Q: What is the target?

A: ClpS, a bacterial adapter protein that delivers substrates to the ATP-dependent Clp protease. The binder is a nanobody.

Target sequence: MPNHRLSSTDVRPAEVVDSGTDVAPDTDRPWIVLVWNDPINLMSYVTLVLQKLFGYSLEKATELMLDVHNKGRAVVSSGTREHAEFDVYRLHEHGLWATMQREDT

Starting nanobody: QVQLVESGGGLVQPGGSLRLSCAASGFTFSDAFMYWVRQAPGKGPEWLSHMLPTSGYKKYTDSVKGRFTISRDNAKNTLYLQMNSLKPDDTAVYYCVAKLVTGPEPQYWGQGTQVTVSS

Predicted starting complex, target first:
Amino acid sequence: MPNHRLSSTDVRPAEVVDSGTDVAPDTDRPWIVLVWNDPINLMSYVTLVLQKLFGYSLEKATELMLDVHNKGRAVVSSGTREHAEFDVYRLHEHGLWATMQREDT
Amino acid sequence: QVQLVESGGGLVQPGGSLRLSCAASGFTFSDAFMYWVRQAPGKGPEWLSHMLPTSGYKKYTDSVKGRFTISRDNAKNTLYLQMNSLKPDDTAVYYCVAKLVTGPEPQYWGQGTQVTVSS
């Protein structure tokens, strides 16, 4: 696993353009959980947290961590609002920058 | 124009009780992760308790566990902290903090309310 800090690129959560809100029933659209690039965290630490919290293989957790590093963010889980809130909470308790939103269709 | 306004602080004797309120406006209160934080003079902030919005999951730091109770009333956009068995070490400014996790967040802090516990 790389022990470098996450990329300090200019990619930020605010660079994700919200193209507007579709009107859809809340019960039909899962919530997604996003982890954002935060250069204070080591890449190997992010990978370990994703494995610990979500049970991902090393290969999948590494792929997601590289998406965070290179693309500024990654979707790390999806589910009900209640599950997404708990996932965001656990990510925050581990020092990761995380948000949640309804999945766009 | 997010606003968090704490109230209910004051002077109280050791062993006494206070109930703090935090009136929230300018955001969807029922979506927010809510926190109580205190800061005594010359000390760093201490994050006391928080509450997740949908499940109502609550957590407390060890120094207040069993004495303090966090709750919220979404119909009134208000967060509460019931403080029992107060000790002089609880003397601090108490802040309400909101994290809006559904978009690019800052944390939002209230102005604080003073709690003084002394004989």

Q: Where is the site?

A: It spans a helical face of ClpS, including Arg81, Glu82, Glu85, Phe86, Val88, Tyr89, His92 and Glu93, plus Trp31, Trp36, Thr99 and Met100 on strands and Trp97 in a loop. Numbering is sequential along each chain, not an antibody scheme. All structures and binding effects here are predictions from modelled interfaces, not measurements. Each mutant alters the baseline, the best nanobody so far.

Q: Will serine in place of Thr54, with tryptophan in place of Phe33, bind worse?

A: Yes, far worse in the prediction, with no reliable pose. In the baseline, Phe33 in CDR1 rests on the target's Glu85, Val88 and Tyr89, while Thr54 in CDR2 hydrogen-bonds to Glu85. This pair cannot show which change is responsible.

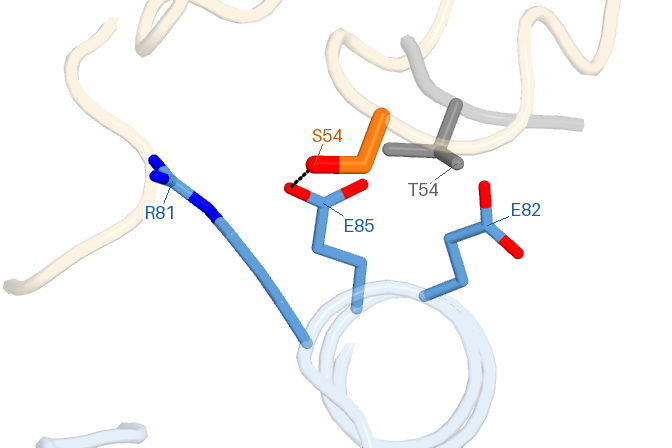
Serine in place of Thr54 near the target's Arg81, Glu82 and Glu85, with the old side chain gray, the new one orange and target residues blue. These views use one predicted model apiece and draw its polar contacts as dashes; the text goes by what most predictions agree on, which may be fewer bonds.

Q: How does tryptophan in place of Phe33 look alone?

A: Very poor; predicted binding deteriorates sharply, and no dependable pose emerges. The larger double ring may not fit where phenylalanine lies against the helix.

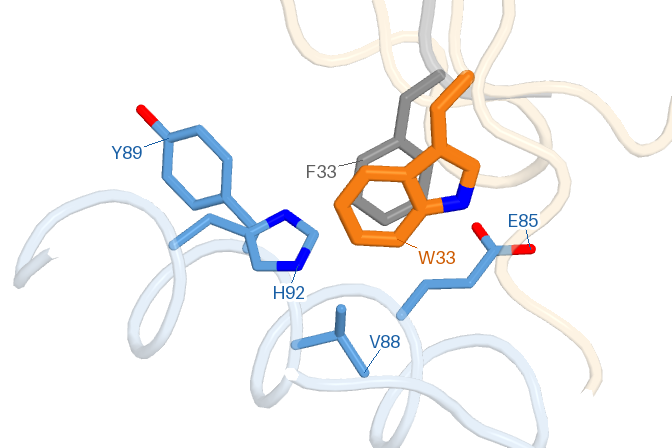
Tryptophan in place of Phe33, with the target's Glu85, Val88, Tyr89 and His92.

Q: Any benefit from tryptophan in place of Phe33 plus isoleucine in place of Val101?

A: None. It's a large predicted liability, again without a trustworthy pose. Val101 in CDR3 normally touches the target's Val88 and Met100, but tryptophan alone does comparable damage, so this says little about isoleucine.

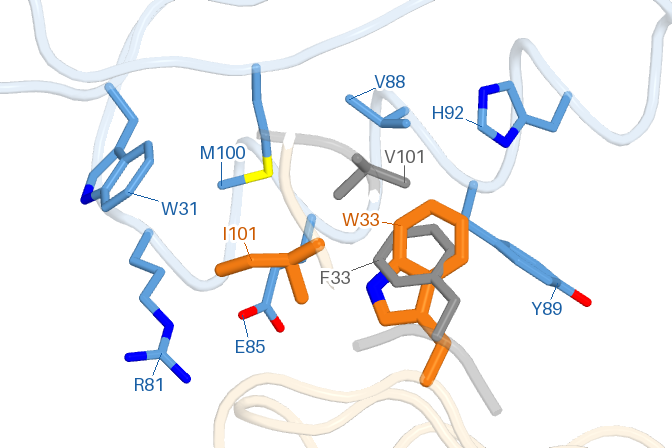
Tryptophan at 33 and isoleucine at 101, with target residues including Trp31, Tyr89 and Met100.

Q: How does serine in place of Thr54, with isoleucine in place of Val101, rank?

A: Above the baseline in predicted binding, so both are kept. Serine retains the hydrogen bonds to the target's Glu85 but stops packing on Glu82. The longer isoleucine trades the target's Val88 for Trp31, keeping both packing and a backbone hydrogen bond with Met100. The pose shifts, and new contacts include the binder's Ser30 with the target's Arg81. Neither change can take sole credit.

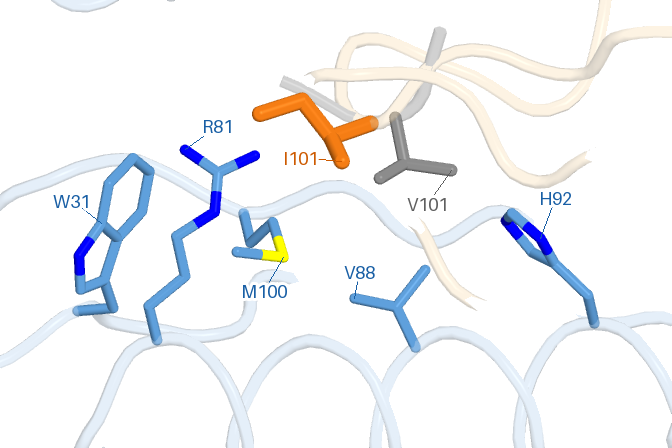
Isoleucine in place of Val101, with target residues including Trp31, Val88 and Met100.

Q: Will phenylalanine in place of Pro104 bind worse?

A: Yes, much worse by prediction, with its placement uncertain. Pro104 lies against the target's His92 and Trp97; its compact, rigid ring may hold CDR3 in a shape that phenylalanine cannot.

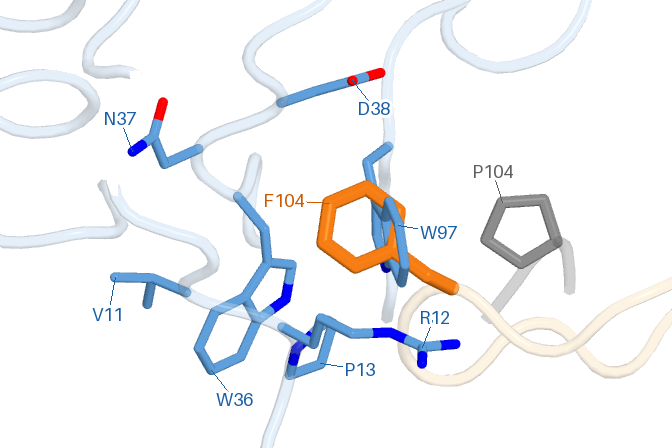
Phenylalanine in place of Pro104, overlaid on the baseline pose near the target's Trp36 and Trp97.

Q: How does leucine in place of Phe33, with proline in place of Thr102, look?

A: Very poor; modelled binding falls steeply and no pose is convincing. Thr102 only grazes the target's Thr99, but proline could distort CDR3, while leucine removes an aromatic ring from the helical face. Either could contribute.

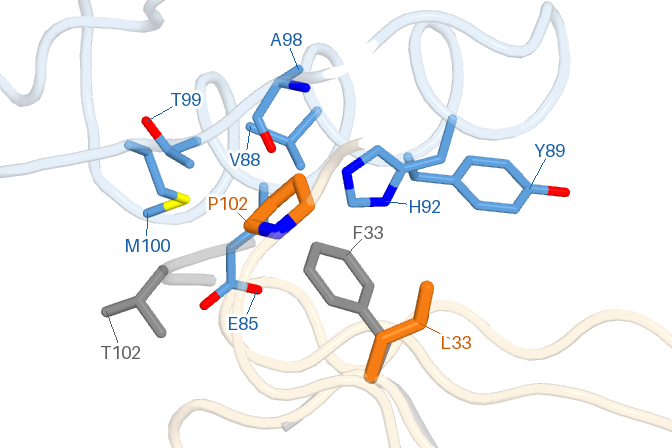
Leucine at 33 and proline at 102, overlaid on the baseline pose near the target's Tyr89 and Thr99.

Q: Any benefit from methionine in place of His50?

A: Yes, a predicted benefit, and it joins the baseline. Histidine at this CDR2 position both packs against and hydrogen-bonds to the target's Tyr89. Methionine only packs, suggesting that a flexible, nonpolar side chain suits that ring better.

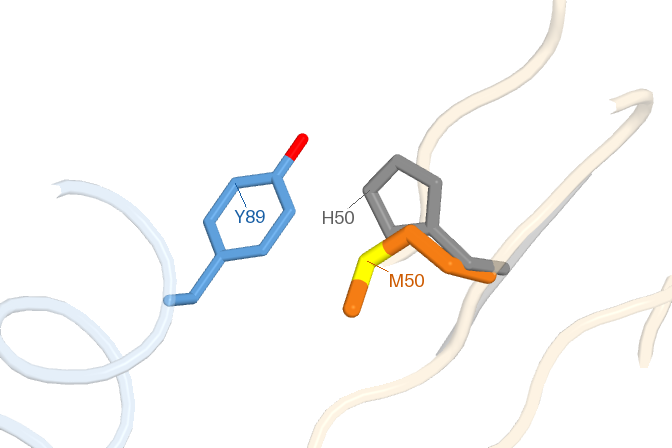
Methionine in place of His50 beside the target's Tyr89.

Q: How does tryptophan in place of Phe33 rank on this baseline?

A: Far below it in the prediction. Tryptophan keeps phenylalanine's partners, reaches the target's Met100 and hydrogen-bonds to the Glu85 backbone. But the binder's Ile101 loses its backbone bond to Met100, and Ser54 its bond to the target's Arg81. The extra bulk seems to disrupt neighbouring contacts.

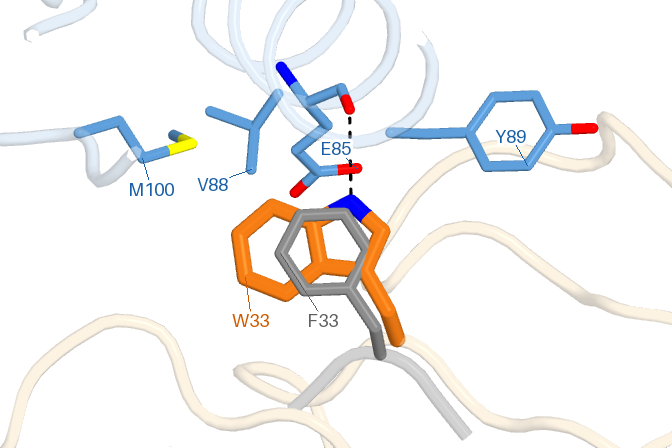
Tryptophan in place of Phe33, with the target's Glu85, Val88, Tyr89 and Met100.

Q: Will lysine in place of Phe33, with isoleucine in place of Tyr57, bind worse?

A: Yes, far worse is expected, with no settled pose. Tyr57 in CDR2 covers the target's Phe86 and Tyr89, so Tyr89 loses aromatic partners on both loops, and a charge enters a largely nonpolar patch.

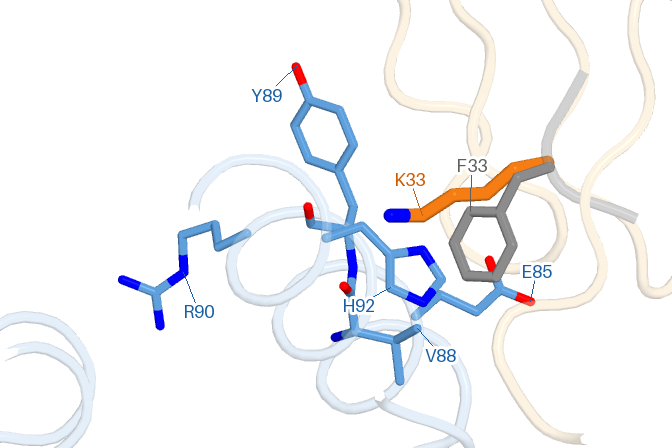
Lysine in place of Phe33, overlaid on the baseline pose near the target's Glu85, Val88 and Tyr89.

Q: How does glutamine in place of Leu52, with asparagine in place of Ser54, look?

A: Very poor; predicted binding drops heavily and the pose is unresolved. Leu52 packs against the target's Glu85, Phe86 and Tyr89, and Ser54 bonds to Arg81 and Glu85. Polar glutamine may suit the rings badly, or asparagine may misalign those bonds.

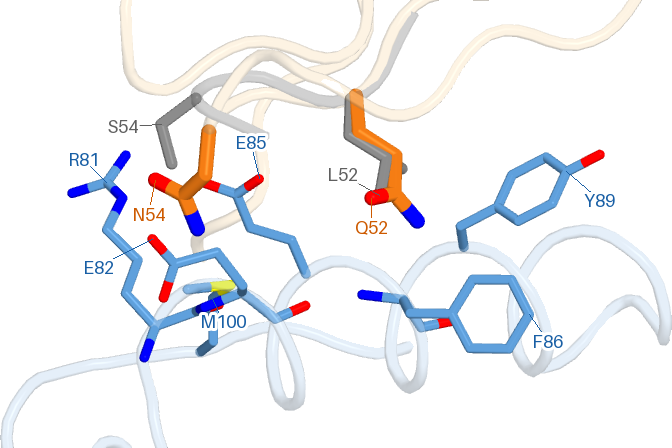
Glutamine at 52 and asparagine at 54, overlaid on the baseline pose near the target's Arg81, Glu85 and Phe86.

Q: Any benefit from tryptophan in place of Pro53 plus glycine in place of Ser54?

A: None. It's a major computed liability, lacking a credible pose. Pro53 sits against the target's Glu85. Replacing it adds bulk and may loosen CDR2, while glycine removes a hydrogen-bonding hydroxyl.

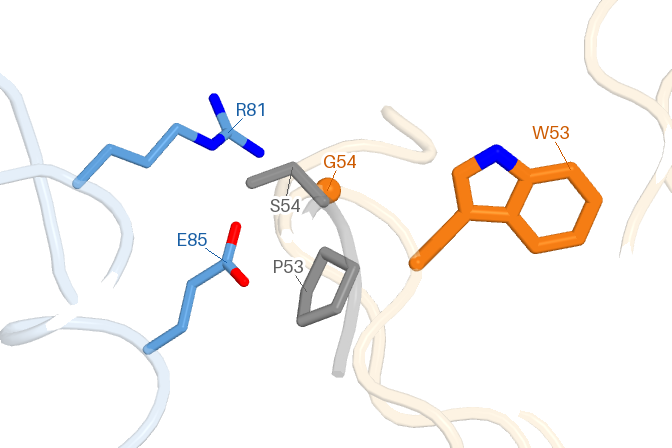
Tryptophan at 53 and glycine at 54, overlaid on the baseline pose near the target's Arg81 and Glu85.

Q: How does arginine in place of Phe33, with lysine in place of Ser54, rank?

A: Far below the baseline in modelled binding, with no reliable placement. Positive charges might seem suited to the target's Glu82 and Glu85, but its Arg81 is close too, and both the ring's packing and the serine hydroxyl are sacrificed.

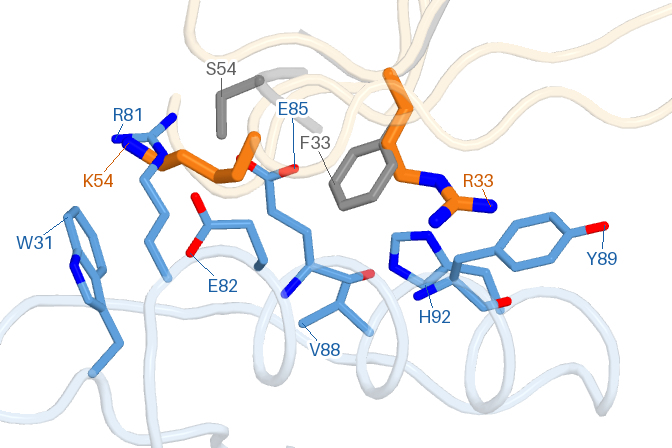
Arginine at 33 and lysine at 54, overlaid on the baseline pose near the target's Arg81, Glu82, Glu85 and Tyr89.

Q: Will isoleucine in place of Phe29, with asparagine in place of Gly103, bind worse?

A: No, it is predicted to bind better, and both changes carry forward. Position 29 in CDR1 has no steady target contact with either residue, and 103 in CDR3 still only brushes the target's Thr99. Elsewhere, the binder's Phe33 gains the target's His92, Ser54 packs on Arg81, and Pro104 gains Thr99 but loses a backbone bond to Trp97. The changed residues' own contacts don't explain the gain; loop shape might.

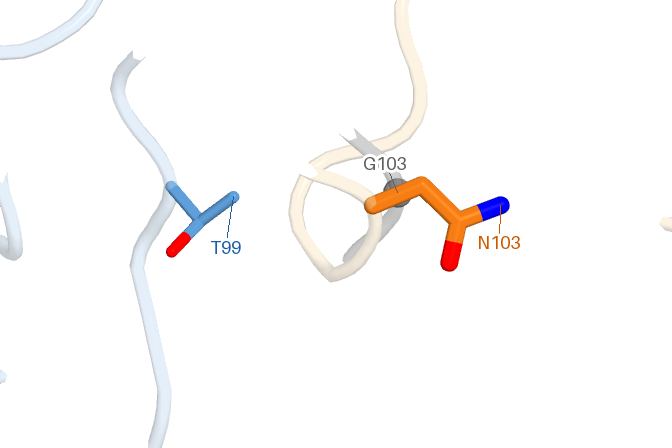
Asparagine in place of Gly103 beside the target's Thr99.

Q: How does leucine in place of Phe33 look by itself?

A: Poor; predicted binding deteriorates. Where phenylalanine spans the target's Glu85, Val88, Tyr89 and His92, leucine touches only Tyr89, and some neighbouring contacts disappear. Being nonpolar is apparently not enough.

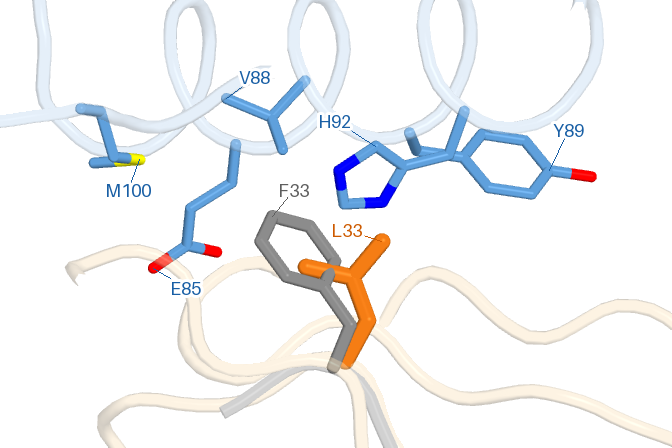
Leucine in place of Phe33, with target residues including Val88, Tyr89 and His92.

Q: Any benefit from leucine in place of Phe33 plus isoleucine in place of Met50?

A: None; it's a predicted liability. Isoleucine packs on the target's Tyr89 as methionine does, and leucine now reaches Val88 and His92 too. Yet, as with leucine alone, the binder's Ser55 and Lys59 lose hydrogen bonds to the target's Glu85 and Tyr89, respectively.

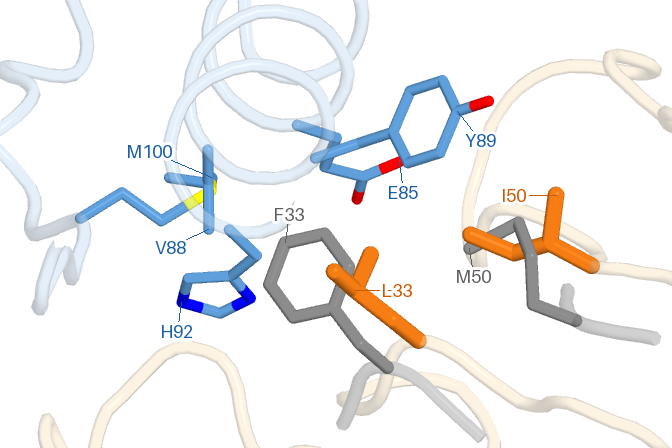
Leucine at 33 and isoleucine at 50, with target residues including Val88, Tyr89 and His92.

Q: How does leucine in place of Lys59 rank?

A: Far below the baseline by prediction. Lysine at this CDR2 position forms a salt bridge with the target's Glu93 and a hydrogen bond to Tyr89; leucine merely rests on Tyr89. The pose shifts and the binder's Ser54 loses hydrogen bonds, suggesting that lysine anchors the loop.

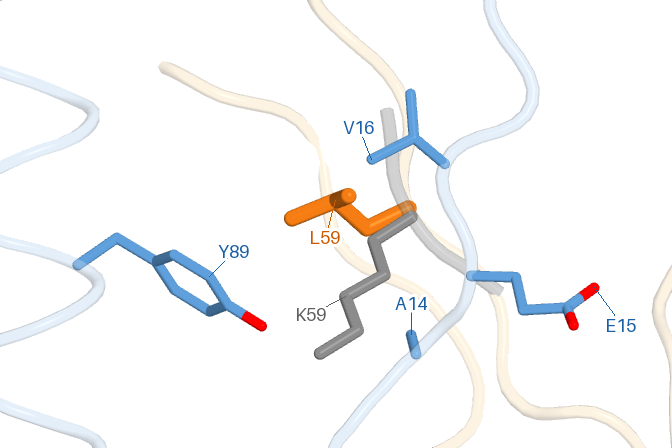
Leucine in place of Lys59, with the old binder overlaid on the new pose near the target's Ala14, Glu15, Val16 and Tyr89.

Q: Will tryptophan in place of both Phe33 and Pro53 bind worse?

A: Yes, far worse in the model, with no dependable pose. Both original residues touch the target's Glu85, so crowding is plausible, though tryptophan at 33 is already damaging alone.

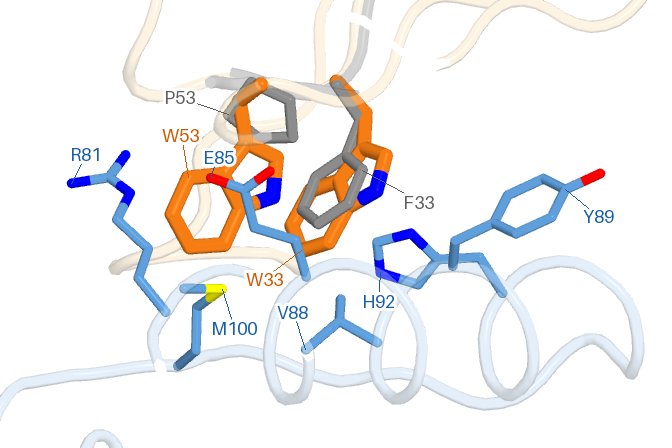
Tryptophans at 33 and 53, overlaid on the baseline pose near the target's Arg81, Glu85 and Tyr89.

Q: How does glutamine in place of Tyr35, with arginine in place of Ile101, look?

A: Very poor; predicted binding declines sharply and the pose is uncertain. Tyr35 in CDR1 scarcely meets the target's Tyr89 but may support the loops. Arginine brings charge where isoleucine lies against the target's Trp31 and Met100. Their effects cannot be separated.

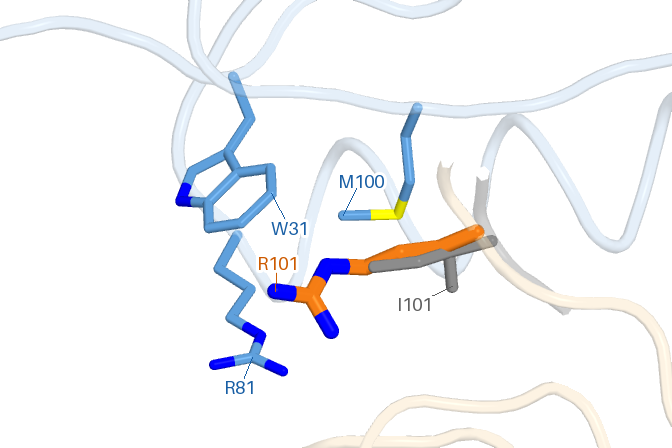
Arginine in place of Ile101, with the target's Trp31, Arg81 and Met100.

Q: Which design comes out best?

A: The one carrying Ile29, Met50, Ser54, Ile101 and Asn103. It is predicted to bind far better than the start, with a confidently modelled interface.

Final sequence: QVQLVESGGGLVQPGGSLRLSCAASGFTISDAFMYWVRQAPGKGPEWLSMMLPSSGYKKYTDSVKGRFTISRDNAKNTLYLQMNSLKPDDTAVYYCVAKLITNPEPQYWGQGTQVTVSS

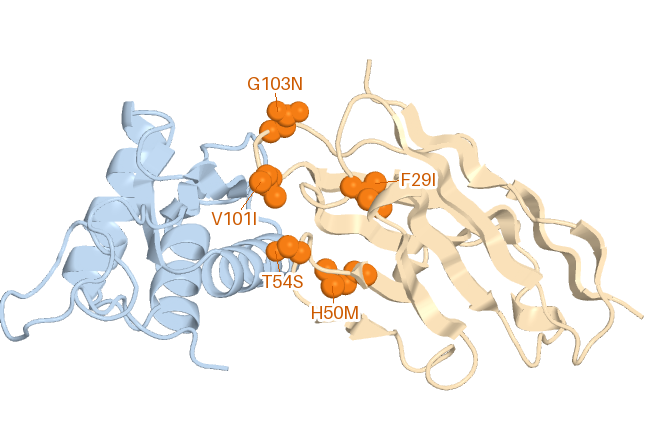
The final complex, with the target pale blue, the binder pale orange and side chains that differ from the start as orange spheres.

Q: What does this target want from a binder?

A: The predictions favor nonpolar and aromatic cover around the target's Tyr89, supplied by the binder's Phe33, Met50, Leu52 and Tyr57. At 33, phenylalanine beats both the larger tryptophan and the smaller leucine.

Around that patch, they favor polar partners: the binder's Asp31 for the target's Arg81, a small hydroxyl at 54 for Arg81 and Glu85, and Lys59 for Glu93. In CDR3, they favor a nonpolar residue at 101 against the target's Trp31 and Met100, and proline at 104 against Trp36, Trp97 and Thr99.

They argue against extra bulk at 33 or 104 and against losing the charge at 59. Charge at 33 or 101 and tryptophan at 53 also look unfavorable, though those appear only alongside other changes.